# Side-chain chemistry at a minibinder interface with a DUF982 protein

The site on this DUF982 domain-containing protein from Alphaproteobacteria poses a mixed chemical problem. Its helices expose leucine and valine among arginines and other polar residues, beside a loop with accessible backbone. A binder must cover the nonpolar surface while compensating any polar groups it shields from water.

Target sequence: MQKNHFEVPVTVKTGNEGDSKVLSSPREASDYLLNGWQGKRSAKHRAALQACHDAVSSGKPAMTARRAFVAAAREADLLVSDKVPG

Starting 64-residue minibinder: LEELRRAARRLRRVQREGRDTFSANMGVIGAYLRFMRRKERAGLEHSPEGRAAIAVLDELNREA

A model of the two together, with the target as the first chain:
């Protein structure tokens, strides 16, 4: 059984004002990008999909997927919270 | 494009049946990324075909 988790979850907006969802893994992030995405399907959206897909299917690092996802979510103004070093 | 539409129909069927959607999700994502990478390489991501692929994904969201 494969488990690939974000060390720090990412919280994003859902369809209703004030509602949010906590995403703890590239698998959850990819589902959100595909089925729950409310923003523009931009190049960053595709990059996030690619990174999350790779993390799920090829075992690539979850941190790379998280970074790409946060960038896409921030661009689309869907990011509620992340813990960014620094 | 036909690959992407077929994958989307499968995902919708799995969703309606209440089954685990993980495999179907990966199929849609893979087909979408392969299609769009080809279009981006050719400078055609905003073409009618690129927009049609995006519309497939938009339609999945409306099923909610």
């Amino acid at each position: 059984m494969q488990k690939n988790h974000f060390e720090v979850p990412v919280t994003v907006k859902t369809g209703n004002e004030g509602d949010s969802k906590v995403l703890s893994s590239p698998r959850e992030a990819s589902d959100y990008l595909l089925n729950g995405w409310q923003g523009k399907r931009s190049a960053k959206h595709r990059a996030a999909l690619q990174a999350c897909h790779d993390a799920v299917s090829s075992g690539k690092p979850a941190m790379t997927a998280r970074r790409a996802f946060v960038a896409a979510a921030r661009e689309a103004d869907l990011l509620v919270s992340d813990k960014v070093p620094g | 494009l036909e690959e992407l539409r077929r994958a989307a129909r499968r995902l919708r069927r799995v969703q309606r049946e209440g089954r685990d959607t993980f495999s179907a999700n990966m199929g849609v994502i893979g087909a979408y990324l392969r299609f769009m990478r080809r279009k981006e390489r050719a400078g055609l991501e905003h073409s009618p075909e690129g927009r049609a692929a995006i519309a497939v994904l938009d339609e999945l969201n409306r099923e909610a």

All structures here are predicted, and every binding outcome is inferred from them without measurement. Each step mutates the best design so far and is compared with it.

## The surface around target L34 and N35

Step 1 is N25R/N61A. Binder N25, in helix 2, hydrogen-bonds to target D31 and N35 and touches L34; binder N61, in helix 3, meets target N35 and hydrogen-bonds to the W37 backbone. Computed binding is essentially unchanged, and the starting design stays. Binder R25 forms a salt bridge with target D31 but approaches the positive R27, while A61 loses the backbone bond. Gains and losses may cancel.

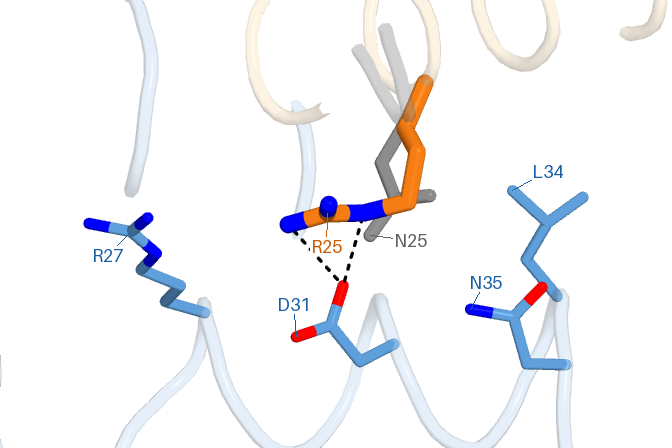
N25R with target R27, D31, L34 and N35, showing the old side chain in gray, the new in orange and target residues in blue. The close-ups each come from a single predicted structure, whose polar contacts are dashed; some don't hold up in repeat predictions, and the text doesn't count them.

Step 2, N61Q, lengthens the binder amide that meets target N35 and W37. The variant is predicted to bind more tightly and is carried forward. Q61 keeps the backbone bond, rests against target N35, G36 and W37, and adds a hydrogen bond to R41. The extra methylene probably lets it span the loop backbone and the arginine.

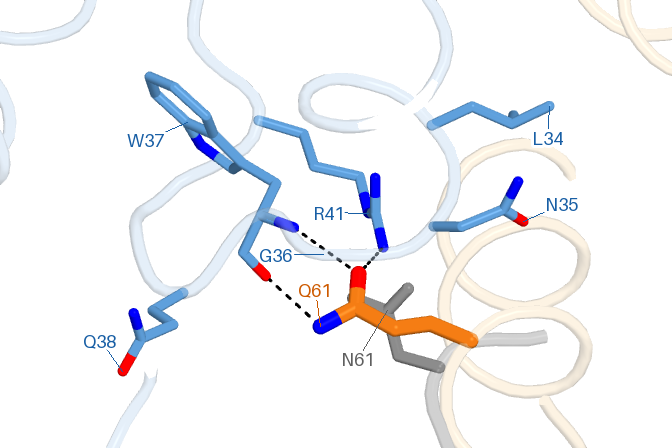
N61Q beside target N35, G36, W37 and R41.

## The target's helical face

Step 3, F22W/L57E, changes binder F22, which lies against target R27 and V56, and binder L57, which contacts target L34 and R41 and has a backbone hydrogen bond with the latter. Computed binding goes down sharply, and the pair is discarded. The binder cannot be placed reliably, so its new contacts are unknown. Crowding by tryptophan or partial burial of a carboxylate could be responsible.

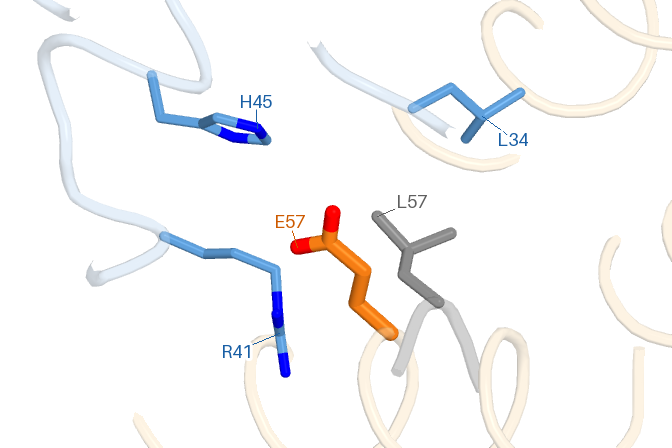
L57E with target L34, R41 and H45.

Step 4 is I29K/L57I. Binder I29 sits among target L34, L49 and H53, and L57 beside target L34 and R41. The variant is expected to be a weaker binder and is dropped. K29 bonds with target S30 and D31, but the salt bridge from binder D20 to target R27 disappears, and I57 lacks leucine's backbone bond. The new polar contacts may not repay the cost of putting charge on a nonpolar patch.

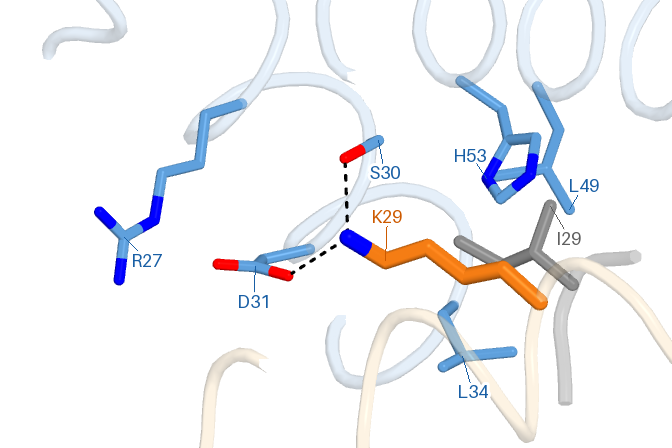
I29K among target S30, D31, L34, L49 and H53.

Step 5, M26R/I29L, alters that same isoleucine and binder M26, which rests on target V56. The result is far inferior by the score and is set aside. R26 only grazes target H53 and S57, L29 loses target H53, and binder D20, N25 and V28 also lose contacts. Either the added charge or the altered branching may unsettle helix 2.

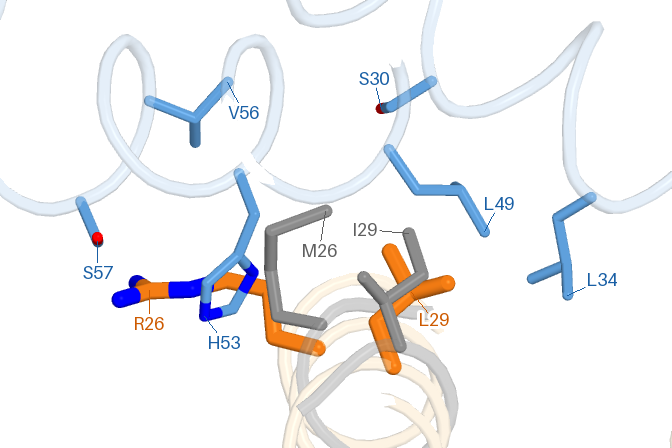
M26R/I29L facing target L34, L49, H53, V56 and S57.

## The target loop and the arginines

Step 6 is I54E/Q61L. Binder I54 leans on target R41, while Q61 links that arginine to the W37 backbone. Computed binding goes down, so neither mutation is kept. E54 gains a salt bridge with target R41, and L61 still covers the loop but forms no hydrogen bonds to it. Losing the amide may outweigh the new ion pair, although the effects are not separated.

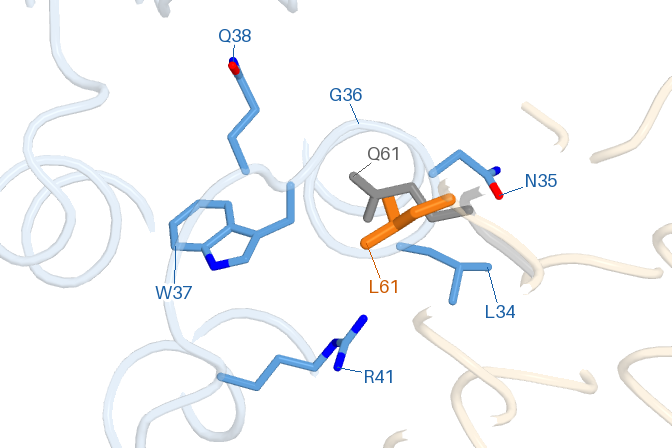
Q61L beside target N35, G36, W37 and R41.

In step 7, D20L/M36R replaces binder D20, paired with target R27, and binder M36, which lies along target R46. The variant is predicted to bind far more weakly and is rejected. No dependable bound arrangement emerges. Removing an acid near one target arginine and adding positive charge near another plausibly spoils the charge complementarity.

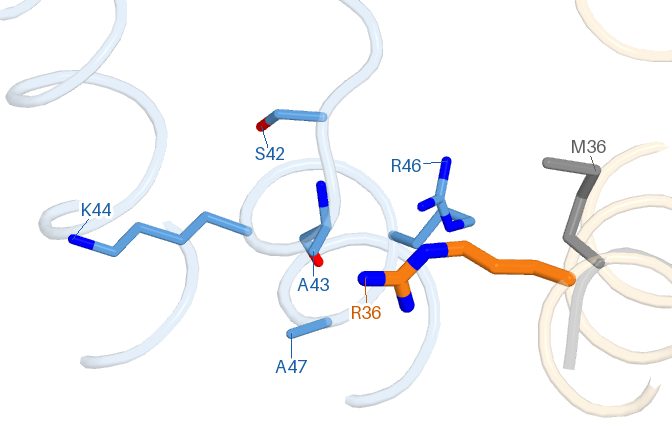
M36R, with the variant overlaid on the earlier design's pose, near target S42, A43, K44, R46 and A47.

Step 8, Q61H, puts a ring in place of the binder amide linking target W37 and R41. It is inferior by the score, and glutamine stays. H61 keeps the W37 backbone bond and contact with G36 but loses target N35 and R41, suggesting that the stiffer side chain cannot serve both sides of the loop.

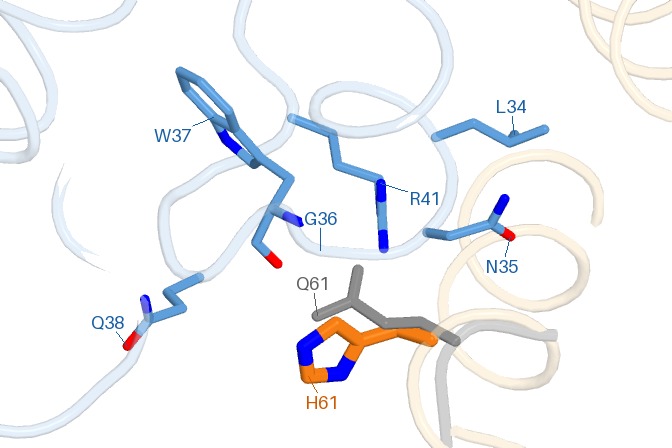
Q61H with target N35, G36, W37 and R41.

Step 9, M26F/Q61W, places aromatics at the binder positions facing target V56 and the loop. Computed binding goes down steeply, and both are discarded. F26 touches target H53, V56 and S57; W61 spreads from target N35 to Q38 and bonds to the backbone, but not to R41. The broader contacts do not explain so large a decline, though the missing R41 bond may contribute.

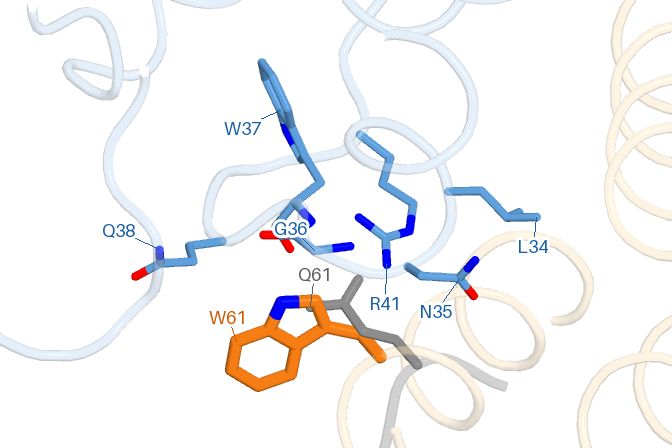
Q61W against target N35, G36, W37, Q38 and R41.

## Target S30 and H53, and the binder's C-terminal end

Step 10 is M26Q/D58E. Binder M26 touches target V56, and D58 forms a salt bridge with target R41. The variant is expected to be a stronger binder, and both mutations join N61Q. Q26 retains V56 and adds hydrogen bonds to target S30 and H53, while E58 preserves the salt bridge. Binder A64 now meets target N35, though binder N25, V28 and L57 lose contacts. The new hydrogen bonds are a plausible cause, but E58 may also contribute.

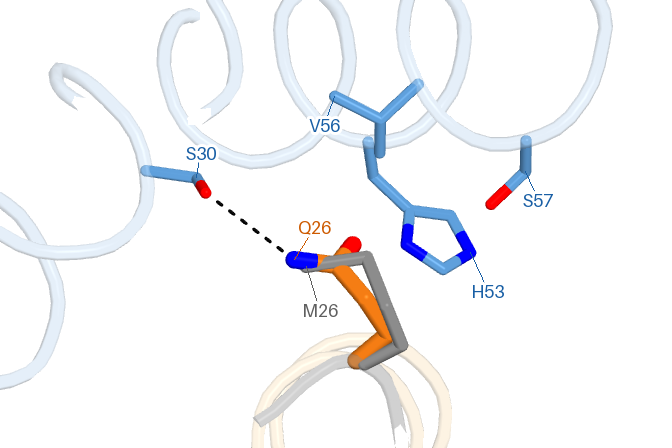
M26Q with target S30, H53, V56 and S57.

Step 11, Q26S, shortens the binder side chain that reaches target S30, H53 and V56. The variant is predicted to bind more weakly and is not kept. S26 merely brushes H53, and binder A64 leaves target N35. Serine is polar but apparently too short to replace glutamine.

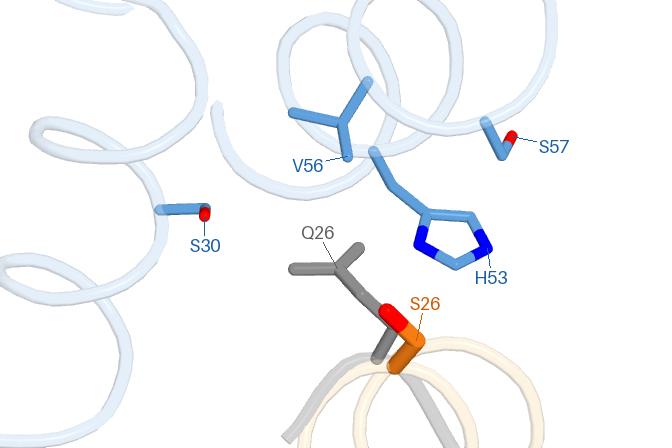
Q26S facing target S30, H53, V56 and S57.

Step 12, A64L, enlarges the binder's terminal residue, which touches target N35. Computed binding goes down, and alanine stays. L64 still meets N35, and binder N25 regains its hydrogen bond to target D31, so the contacts leave the decline unexplained.

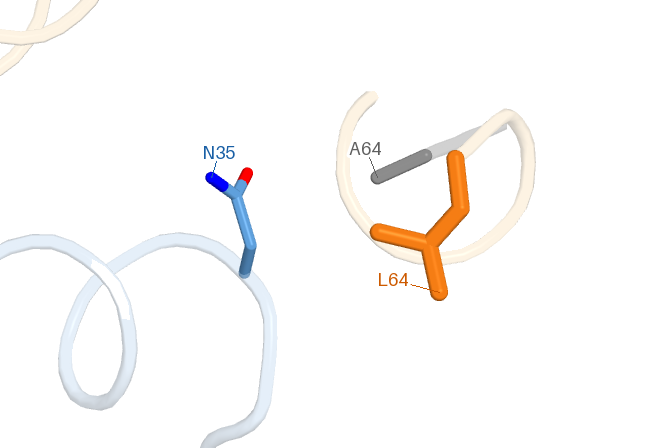
A64L next to target N35.

Step 13 is L57E/A64N, at binder positions that now contact target R41 and N35, respectively. The variant is expected to be a much weaker binder and is dropped. Its placement on the target is uncertain. Both variants containing L57E behave this way, which suggests that charge is poorly tolerated there, although neither isolates the mutation.

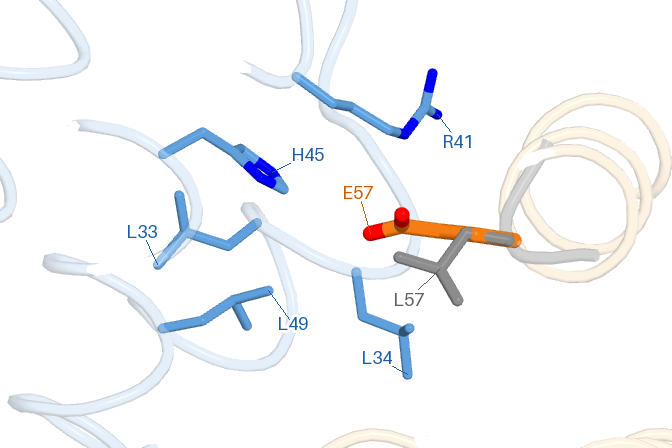
L57E among target L33, L34, R41, H45 and L49.

Step 14, Q61N, restores the original residue where the binder bonds to target W37 and R41. It is far inferior by the score, and Q61 is retained. N61 holds the W37 backbone bond but loses R41 and the packing against target N35 and G36. Binder N25 and V28 recover contacts, apparently without compensating. Because the amide is conserved, reach is the likely difference.

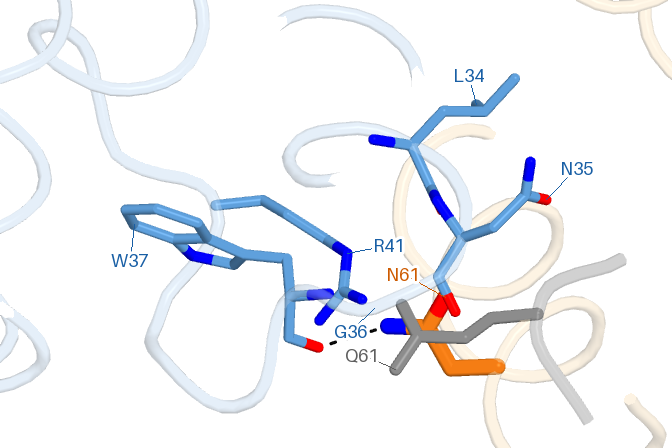
Q61N beside target N35, G36, W37 and R41.

Step 15, Q26L, puts a hydrocarbon where the binder hydrogen-bonds to target S30 and H53 and touches V56. Computed binding goes down, and Q26 stays. L26 keeps only V56, and binder A64 again leaves target N35. Together with the serine result, this suggests that position 26 benefits from both length and a polar tip.

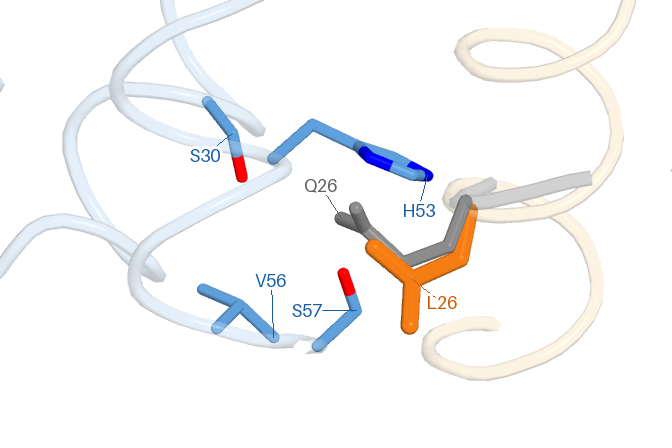
Q26L with target S30, H53, V56 and S57.

## The rim of the interface

Step 16 is Q15R/N25S. Binder Q15, in helix 1, has no persistent target contact, and N25 rests on target L34. The variant is predicted to bind more tightly and becomes the best design so far. R15 hydrogen-bonds to target N35, while S25 scarcely reaches L34. Recruiting helix 1 may account for the gain, but a benefit from the smaller serine cannot be excluded.

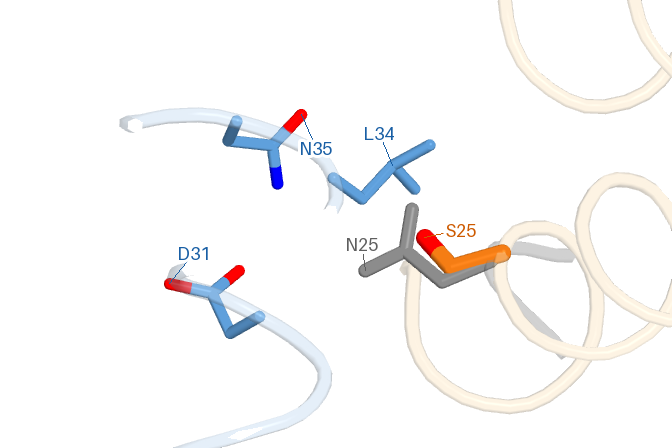
N25S near target D31, L34 and N35.

Step 17, H46G, changes a binder loop residue with no lasting contact to the target. The variant is about equal by the score, and histidine stays. G46 is likewise out of contact, which probably explains the indifference.

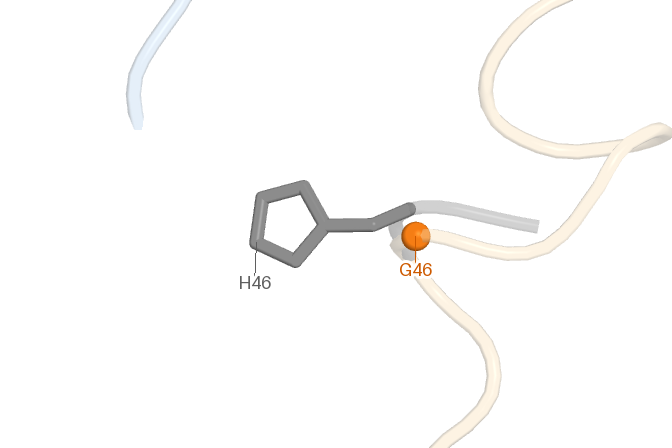
H46G in the binder, with no target residue near enough to be shown.

## The helical face and loop together

Step 18, Q26M/Q61N, reverts the binder glutamines that bond to target S30 and H53 and to target W37 and R41. The variant is expected to be a weaker binder and is discarded. M26 touches H53 and V56 without hydrogen bonds, N61 keeps only the W37 backbone bond, and binder E58 loses its salt bridge with R41. A thinner polar network is the likely cause, though the contacts do not explain why the decline is milder than for Q61N alone in an earlier background.

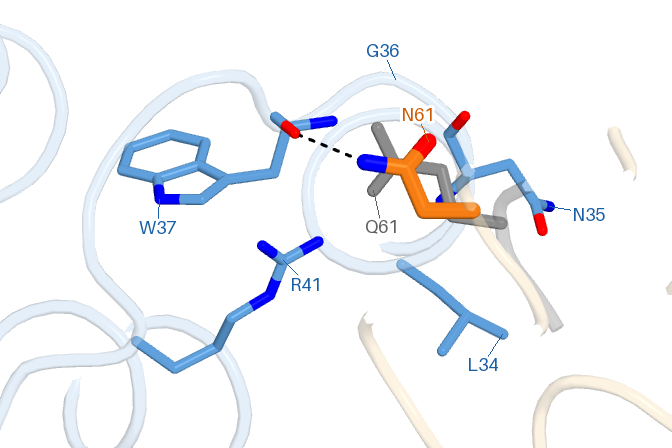
Q61N with target L34, N35, G36, W37 and R41.

Step 19 is L33Q/Q61S. Binder L33 lies against target R46, L49 and Q50, and Q61 spans the target loop. Computed binding goes down greatly, and neither mutation is kept. Q33 trades its packing for hydrogen bonds to target Q50 and the R46 backbone, while S61 reaches only the target N35 backbone. Binder L57 loses target R41, and E58 loses its salt bridge. Reduced nonpolar cover and shorter reach may both contribute.

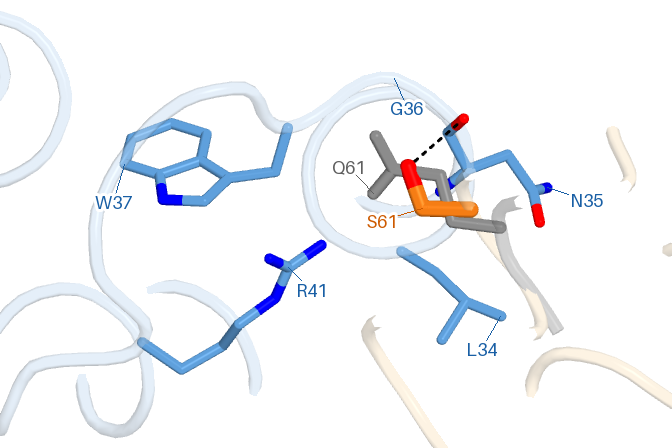
Q61S beside target N35, G36, W37 and R41.

## The whole interface

The best design overall comes from step 16 and carries Q15R/N25S/M26Q/D58E/N61Q. It is far superior to the starting design by the score, and its interface is predicted with confidence.

Final sequence: LEELRRAARRLRRVRREGRDTFSASQGVIGAYLRFMRRKERAGLEHSPEGRAAIAVLEELQREA

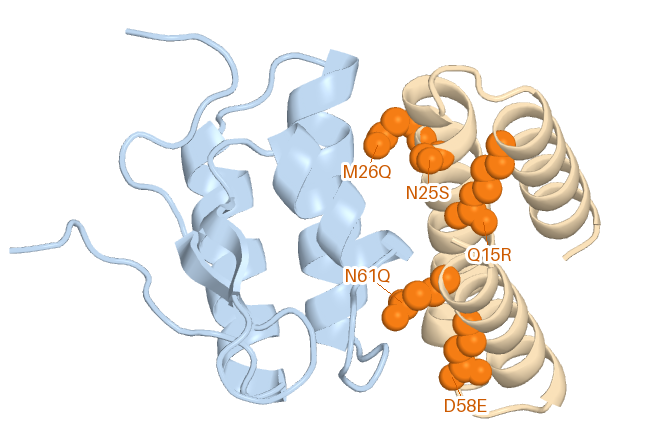
The final complex, with the target in pale blue, the binder in pale orange and side chains that differ from the start as orange spheres.

The predictions favor a nonpolar strip on binder helix 2: F22 against target R27 and V56, I29 against L34, L49 and H53, and Y32, L33 and M36 around target R46. On helix 3, binder I54 and L57 lie against target R41. Acids complement these arginines, with binder E45 pairing with target R46 and E58 with R41. Binder R37 and R15 add hydrogen bonds to target Q50 and N35, respectively.

The clearest preferences, supported by single mutations, are for glutamine at binder positions 26 and 61. Its long, neutral amide reaches target S30 and H53 from the former, and the W37 backbone and R41 from the latter. Alanine is also favored over leucine at binder position 64.

The predictions argue against shortening either glutamine or replacing it with a hydrocarbon or ring. On the less certain evidence of paired mutations, they also disfavor charge at binder positions 29 and 57, a polar residue at 33, and arginine at 26 or 36. Added contacts alone do not ensure tighter computed binding; the favored side chains reach their polar partners while leaving the nonpolar strip intact.